# Mutating a minibinder against a DUF7684 domain-containing protein

The target is a DUF7684 domain-containing protein from Pseudomonadota.

Target sequence: MRYAHICLLNVFMKIEYLNIKPNAENLSVLSSEPFRAIVVVEEPVSPEWRHNLSRSLVKAGCLYMMAWGIEASSWDDSVDHANLEAFSYGDIPKEKCVMTTWHDNEPLEAVFTYSKRLAHHPVLDLEKTVIVHIASTSKESDYLSMYIDI

Starting binder sequence: MDDDEEAEEDIREMIRRLLREFYNELAEAIKRNRGDEDRVQVELYELIQRVKLALRRLIRRYPEGNDPARAELRDILRRLWRLLR

In silico complex, binder last:
């Protein structure tokens, strides 16, 4: 009984992985439900591309974004502005407010722990997490295993 | 009188008020959640988000010469962020 409970709990931990090549064309992020995004940036990108991806994340229903890697605070800034822009820089309804954090000078494992323990949205329970990996090389198996094991 | 200096002073005063409100709310959150450090951290992140959004709206109302204010905001948020870690 306890082992079946643990297995069901792991199945309900919705963790997905998306590799996006730096400066790739045709950005399309889609989700059928609100989600957390862990944006792992391993390579520099143009500011315009960063802004476009940030808009796509907000439009797709991202409500918690955690940035790690190259220019992490700029990614935090870009998603905040995408959120504000969607409401013409007026008040944002609480259920549409995107929480954003950036994580300097710590290992990626710490960001995954933060996502599991502390990344709570004020008004919605977020069940889905997407690792948005901005890199030329995929690390899907490594990152998914790391997230599941923490 | 320099209009840019007056506008920059207005932004700094609004930032000071916002930060004072932030520290007051943080003190209340700590008292409210004594012994639950995770809950205090969650409430602090919510407060930081509200401060970030308010300051970004505020700074947008002033000319592009607000780069020092943006740098100050980033430094303040980094220092507050470290208090939780």
């Amino acid at each position: 009984m306890r082992y079946a409970h643990i297995c069901l709990l792991n199945v309900f931990m919705k963790i997905e992985y998306l590799n996006i090549k730096p400066n790739a064309e045709n950005l399309s992020v889609l989700s059928s439900e609100p989600f957390r995004a862990i944006v792992v940036v391993e390579e520099p990108v143009s500011p315009e591309w960063r802004h476009n991806l940030s808009r796509s994340l907000v439009k797709a229903g991202c409500l918690y974004m955690m940035a790690w890697g190259i220019e992490a605070s700029s990614w935090d800034d870009s998603v905040d502005h995408a959120n504000l822009e969607a409401f013409s820089y007026g008040d944002i309804p609480k259920e549409k407010c995107v929480m954003t954090t950036w994580h300097d000078n710590e290992p990626l494992e710490a960001v995954f722990t933060y996502s599991k323990r502390l990344a709570h949205h004020p008004v919605l329970d977020l069940e889905k997490t997407v690792i948005v990996h901005i890199a030329s090389t995929s690390k899907e198996s490594d990152y998914l295993s790391m997230y599941i094991d923490i | 009188m320099d209009d840019d200096e007056e506008a920059e002073e207005d932004i700094r005063e609004m930032i000071r008020r916002l930060l004072r409100e932030f520290y007051n709310e943080l003190a209340e959150a700590i008292k409210r959640n004594r012994g639950d450090e995770d809950r205090v951290q969650v409430e602090l992140y919510e407060l930081i988000q509200r401060v970030k959004l308010a300051l970004r709206r505020l700074i947008r109302r002033y000319p592009e010469g607000n780069d020092p204010a943006r740098a100050e905001l980033r430094d303040i948020l980094r220092r507050l962020w470290r208090l939780l870690r």

All structures and outcomes described here are computed predictions, untested by experiment.

## K52S, R56E and R78V

The variant carrying K52S, R56E and R78V is predicted to fall far short of the starting design, which remains the current lead. Binder Lys52 and Arg56 originally form salt bridges with an acidic target patch made of Asp76, Asp77 and Asp80, while binder Arg78 pairs with target Asp104. The mutations remove these positive charges and put a carboxylate beside the patch, which may be why no reliable binding pose emerges.

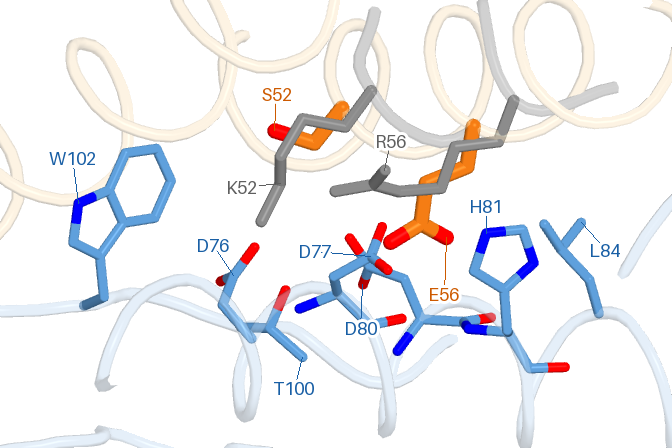
R56E and K52S are overlaid on the earlier pose near target Asp76, Asp77 and Asp80, with old side chains gray, new ones orange and target residues blue. Throughout, dashed lines are the polar contacts of just the one model drawn; the discussion ignores those that don't recur across predictions.

## K52V, R60D and L77Q

Modeling suggests that K52V, R60D and L77Q greatly loosen binding relative to the current lead. Valine cannot reproduce the salt bridges of binder Lys52 or its hydrogen bonds to target Thr100. The other mutations replace side chains that rest against target Tyr89 and Trp102. The variant cannot be placed with confidence, and the cost of each change is unknown.

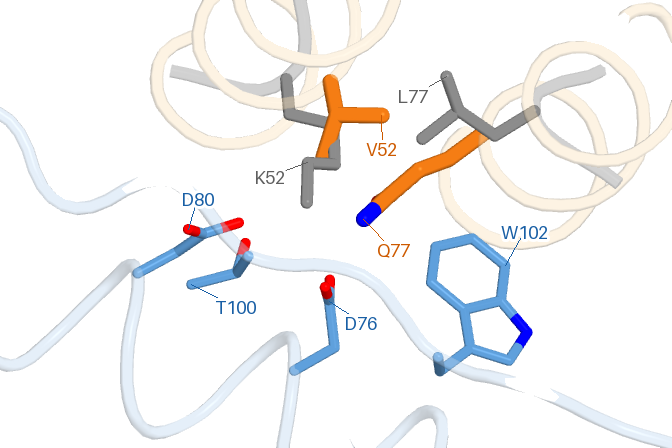
K52V and L77Q are superimposed on the earlier pose beside target Asp76, Asp80, Thr100 and Trp102.

## Q49V and L53E

There is reason to expect that Q49V and L53E make binding much weaker than in the current lead. Binder Gln49 hydrogen-bonds to target Asp80 and Thr100 and to the backbone of Val98 and Thr100, which a valine side chain cannot do. Binder Leu53 lies against target Asp80 and Leu84, where glutamate would probably meet repulsion. No convincing complex forms.

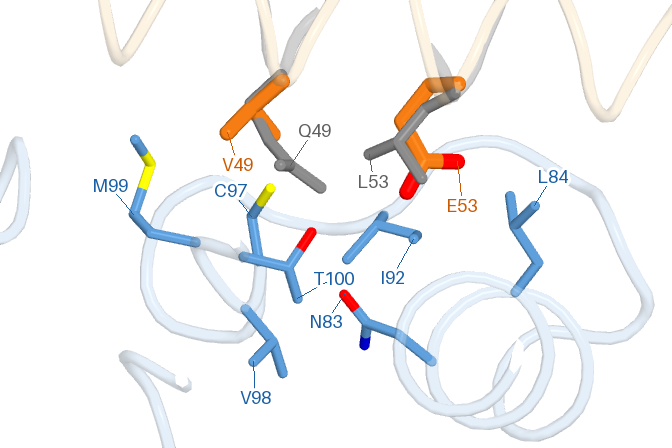
Q49V and L53E are laid onto the earlier pose near target Leu84, Val98, Met99 and Thr100.

## Q49I, K52H and R56H

Set against the current lead, Q49I, K52H and R56H are predicted to underperform by a wide margin. All three original residues make polar contacts with target Asp80, and the variant has no dependable pose. Histidine is shorter than lysine or arginine and mostly uncharged at neutral pH, so it probably replaces their salt bridges poorly, while isoleucine offers no side-chain hydrogen bonds.

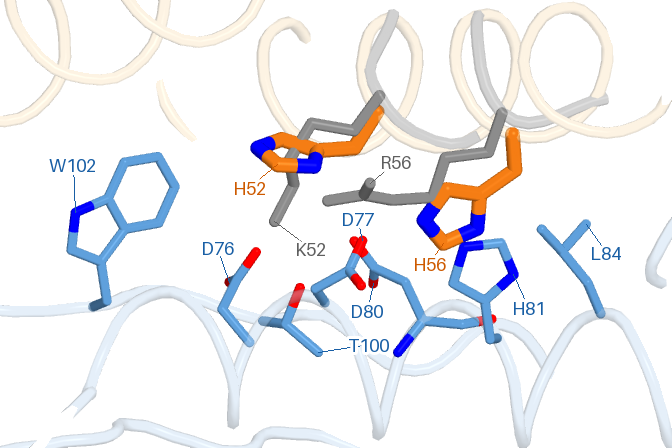
R56H and K52H are overlaid on the earlier pose with target Asp76, Asp77, Asp80 and Thr100.

## Y45F, R60L and R74Y

The modeled complex suggests that Y45F, R60L and R74Y loosen binding compared with the current lead. Binder Phe45 still touches target Tyr114 but loses Leu118. Binder Leu60 retains target Tyr89, and position 74 gives up only a glancing contact with target Ser73. Indirect losses may contribute: binder Arg56 parts from target Asp76 and His81, and binder Leu77 from target Trp102.

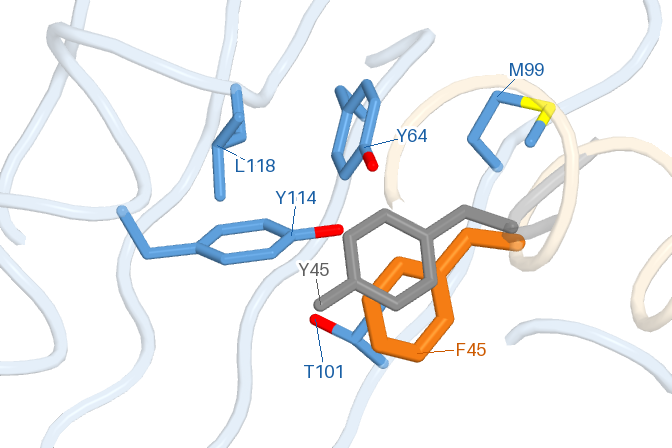
Y45F is shown with target Thr101, Tyr114 and Leu118.

## V42W and R60L

V42W and R60L can be expected to give much weaker binding than the current lead. The compact binder Val42 fits against target Leu118 and His120, where an indole ring may be too bulky. This variant lacks a credible pose, whereas the previous one docks with R60L present. That points toward the tryptophan without isolating its effect.

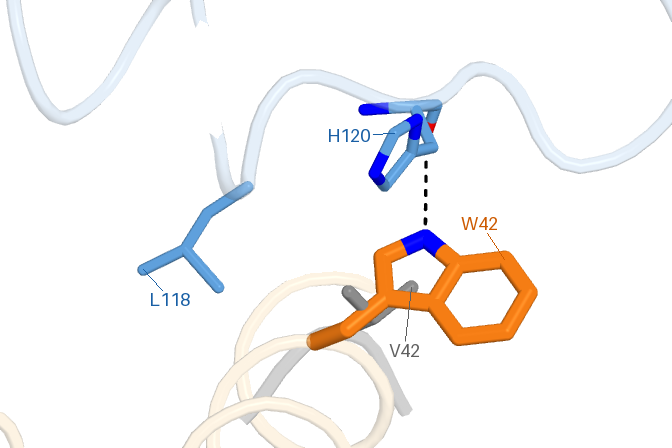
V42W is shown beside target Leu118 and His120.

## E46A, Q49I and R57V

The combination E46A, Q49I and R57V is predicted to trail the current lead. Binder Ile49 lies against target Met99 and Thr101, but this nonpolar contact may not repay the lost glutamine hydrogen bonds. Binder Ala46 no longer reaches target Pro122, and binder Val57 loses target Tyr89 and only grazes Leu84. Binder Asp38 and Gln41 also lose their packing with target Leu118.

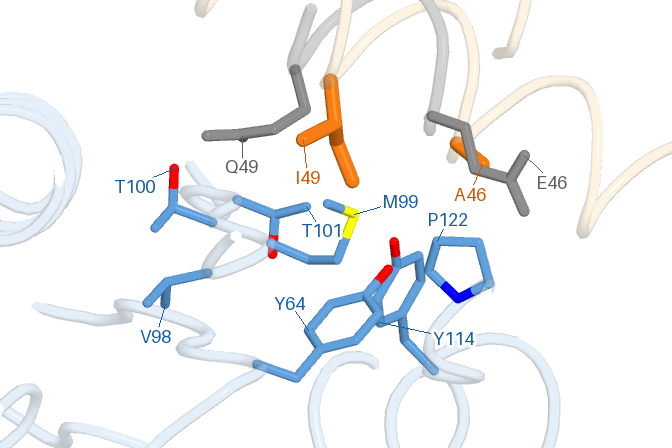
Q49I and E46A appear with target Met99, Thr100, Thr101 and Pro122.

## Y45F, Q49L and R85E

Modeling suggests that Y45F, Q49L and R85E leave binding far looser than in the current lead. The variant finds no trustworthy placement. Leucine lacks the hydrogen-bonding amide of binder Gln49, and R85E reverses the charge that pairs with target Glu106. Either could matter, as could the hydroxyl removed from binder Tyr45.

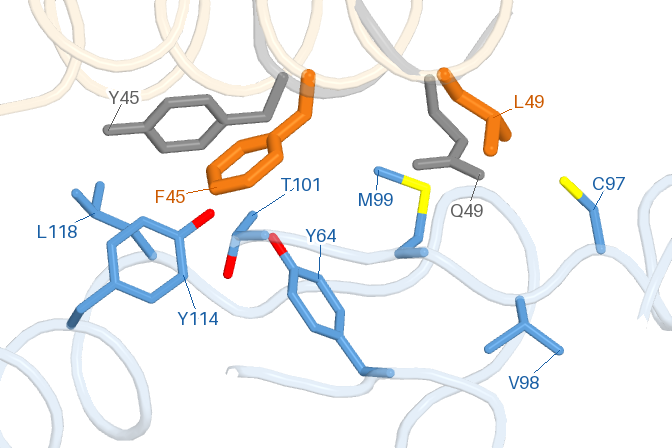
Q49L and Y45F are superimposed on the earlier pose near target Val98, Met99, Tyr114 and Leu118.

## Q41M, K52M and L77E

There is reason to expect that Q41M, K52M and L77E sharply weaken the current lead's binding. Methionine approximates the shape of binder Lys52 without its charge, so the absence of a reliable pose hints that the ammonium group matters. However, the accompanying mutations alter side chains that touch target Leu118 and Trp102, and L77E adds negative charge near an acidic surface.

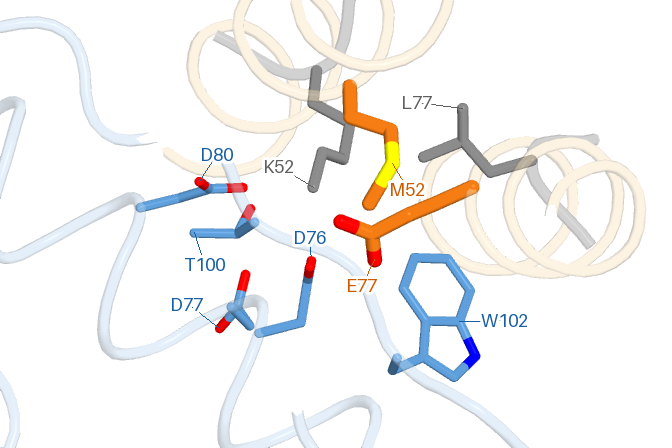
K52M and L77E are laid onto the earlier pose beside target Asp76, Asp77, Asp80 and Trp102.

## E46V, K52D and R74Q

With E46V, K52D and R74Q, the predicted standing is far below the current lead. No well-defined complex emerges. Charge reversal at binder position 52 is the likeliest cause, since aspartate would face target Asp76 and Asp80. Less seems at stake at binder Glu46, which rests on target Pro122, or binder Arg74, which merely brushes target Ser73.

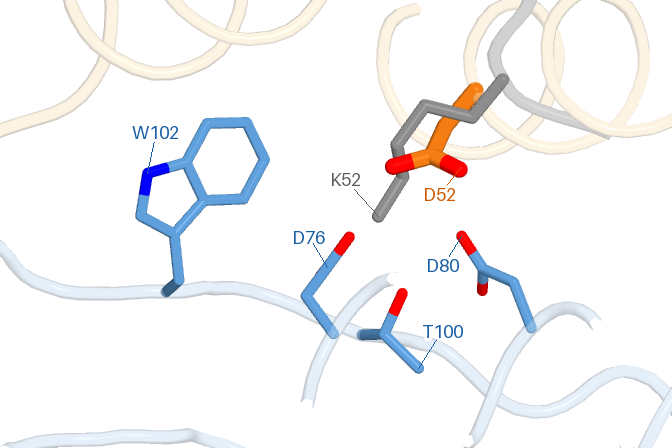
K52D is overlaid on the earlier pose with target Asp76, Asp80 and Thr100.

## R60H and R85Q

The modeled complex suggests that R60H and R85Q tighten binding, and this variant becomes the current lead. Binder His60 keeps the contact with target Tyr89, a plausible pairing of rings. Binder Gln85 gives up the salt bridge to target Glu106 and only grazes Trp102.

Elsewhere, binder Lys52 and Arg57 gain packing against target Asp80 and Gly90, respectively, while binder Gln41, Arg56 and Leu77 lose their respective contacts with target Leu118, Asp76 and Trp102. This mixed exchange does not clearly explain the gain.

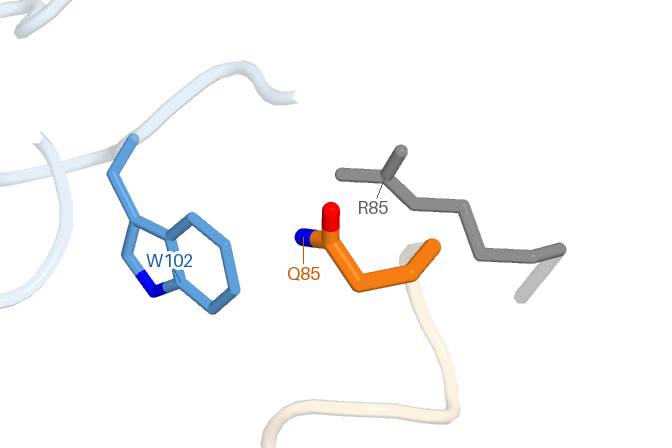
R85Q is shown near target Trp102, with the old binder laid onto the new pose.

## R56Y, I76T and W81Q

R56Y, I76T and W81Q can be expected to strengthen binding, and all three join the current lead. Binder Tyr56 trades arginine's salt bridges for a hydrogen bond to target Asp77 and lies across Asp80, His81 and Leu84. A ring with a polar tip may suit this partly acidic, partly nonpolar helix face.

The credit cannot be assigned to tyrosine alone, although binder Thr76 makes no lasting contact and binder Gln81 only skims target Trp102. Binder Gln41 regains target Leu118, while binder Gln49 and Lys52 lose their bonds to the backbone of target Thr100.

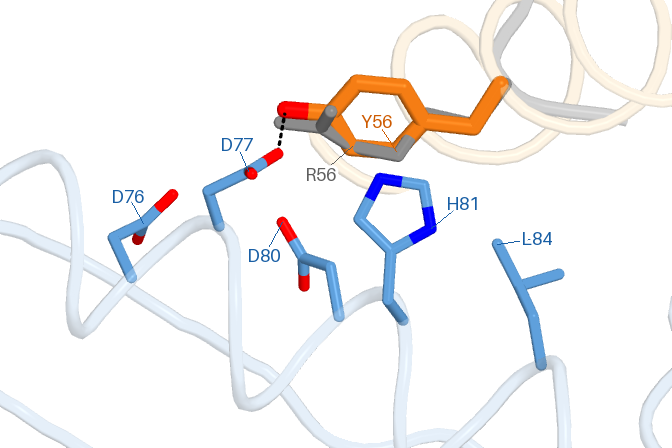
R56Y appears with target Asp77, Asp80, His81 and Leu84.

## Y56S and H60L

The pair Y56S and H60L is predicted to underperform the current lead. Binder Ser56 loses tyrosine's bond to target Asp77 and its broad packing, scarcely reaching Leu84. Binder Leu60 still meets target Tyr89, so the small serine is the more likely cause. Binder Arg57 also parts from target Gly90 and from Asp91, its salt-bridge partner in the current lead.

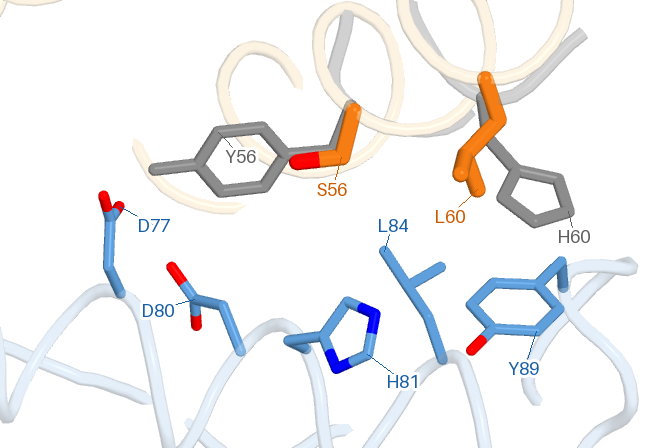
Y56S and H60L are shown with target Asp77, His81, Leu84 and Tyr89.

## E46N and Q49D

The modeled complex suggests that E46N and Q49D greatly loosen binding versus the current lead. Binder Asp49 keeps a hydrogen bond to target Thr100 but loses those to Asp80 and the Val98 backbone. Its charge sits close to target Asp76 and Asp80, making repulsion a likely penalty. Binder Asn46 leaves target Pro122, and the salt bridge from binder Asp38 to target Arg117 disappears.

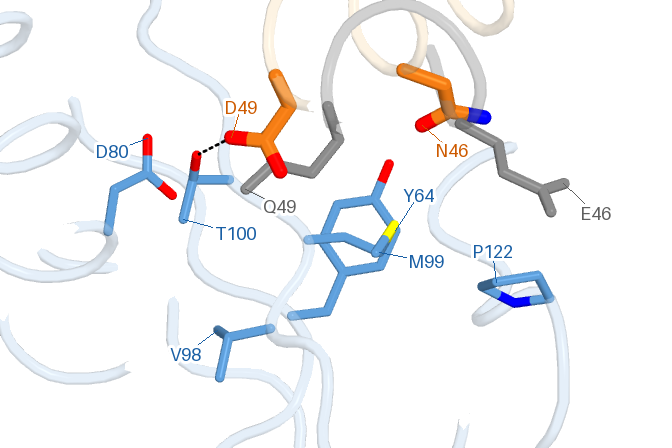
Q49D and E46N appear near target Asp80, Val98, Thr100 and Pro122.

## K52L and Y56E

There is reason to expect that K52L and Y56E make binding far weaker than in the current lead. Leucine removes the binder's salt bridges to target Asp76 and Asp80, while glutamate replaces a well-packed ring with a charge those residues should repel. The variant has no convincing pose.

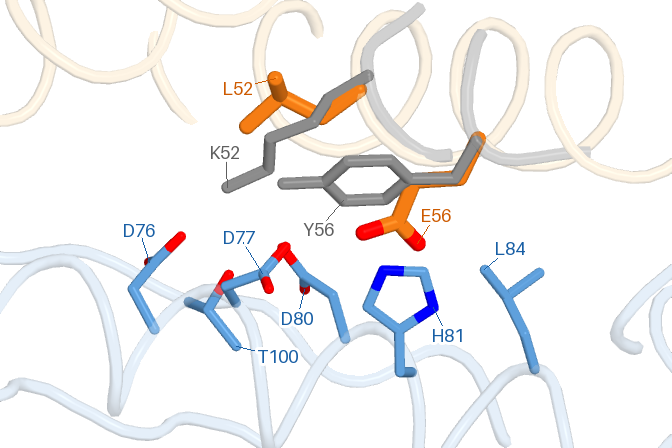
Y56E and K52L are superimposed on the earlier pose beside target Asp76, Asp77, Asp80 and Thr100.

## L53W and Y56N

Together, L53W and Y56N are predicted to roughly match the current lead, and they are not carried forward. Binder Trp53 retains target Leu84 and extends to Ile92 and Cys97. Binder Asn56 hydrogen-bonds to target His81 but covers less of the helix than tyrosine does. Added nonpolar contact at one position may offset the loss at the other.

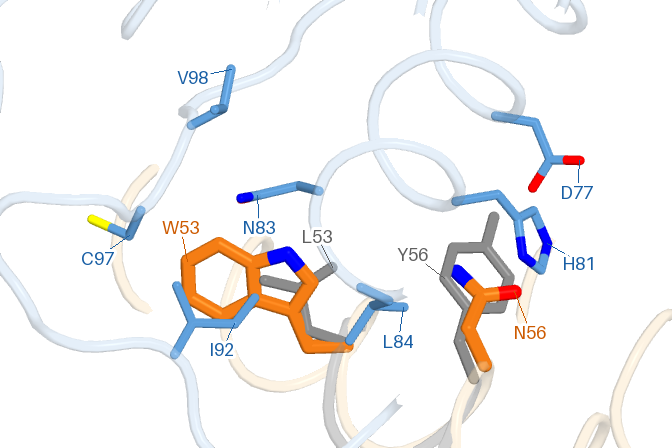
Y56N and L53W are shown with target His81, Leu84, Ile92 and Cys97.

## R74V, L77H and L80V

The modeled complex suggests that R74V, L77H and L80V tighten binding, and the variant replaces the current lead. Direct contacts explain little: binder His77 just brushes target Asp77, and neither valine engages the target consistently. The benefit may come from a shift in how the helices sit. Binder Tyr45 gains target Thr101, and binder Gln49 and Gln81 gain hydrogen bonds to the target backbone at Thr100 and Ser73, respectively, although binder Arg57 loses its salt bridge to target Asp91.

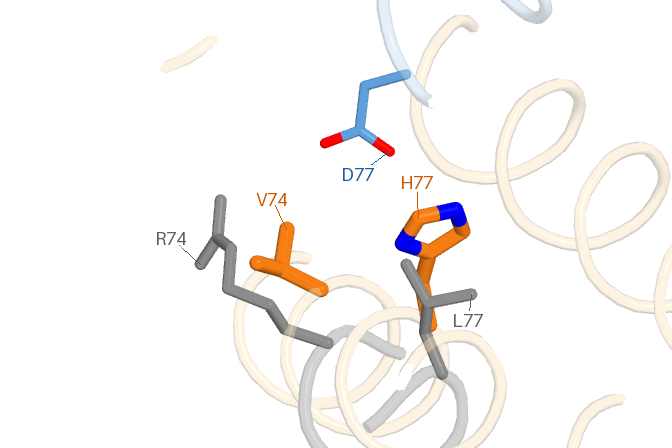
L77H and R74V are shown with target Asp77.

## What the target asks of a binder

The best design overall carries R56Y, R60H, R74V, I76T, L77H, L80V, W81Q and R85Q, and is predicted to be far better than the start.

Final sequence: MDDDEEAEEDIREMIRRLLREFYNELAEAIKRNRGDEDRVQVELYELIQRVKLALYRLIHRYPEGNDPARAELVDTHRRVQRLLQ

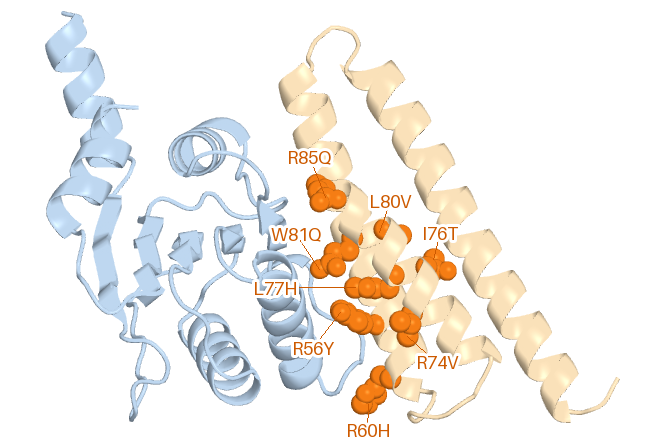
The final complex is shown with the target pale blue, the binder pale orange and the side chains that differ from the start as orange spheres.

The predictions favor an interface carried by the binder's second helix and centered on Gln49 and Lys52. The neutral amide bonds to target Asp80 and the strand at Val98 and Thr100, while the lysine links target Asp76, Asp80 and Thr100. Every variant that replaces either residue fares worse, though always with other mutations present.

At binder position 56, the favored tyrosine combines broad packing with a hydrogen bond, so positive charge appears dispensable there. A nonpolar residue at binder position 53 covers target Leu84, and binder Arg57 and His60 meet target Tyr89. Toward the other end of the helix, a compact Val42 and an aromatic Tyr45 fit target Leu118 and Tyr114, while binder Asp38 pairs with target Arg117 and binder Glu46 reaches target Pro122.

The binder's third helix and tail appear more adaptable. In the final model, binder Gln81 hydrogen-bonds to target Ser73, Asp76, Asp77 and Trp102, and binder Leu84 and Gln85 rest against that tryptophan.

The predictions disfavor variants with acidic side chains at binder positions 49, 52, 53 or 56, near the target's aspartates. They also argue against nonpolar replacements for binder Gln49 or Lys52 and, more tentatively, against a very small residue at 56 or a bulky one at 42.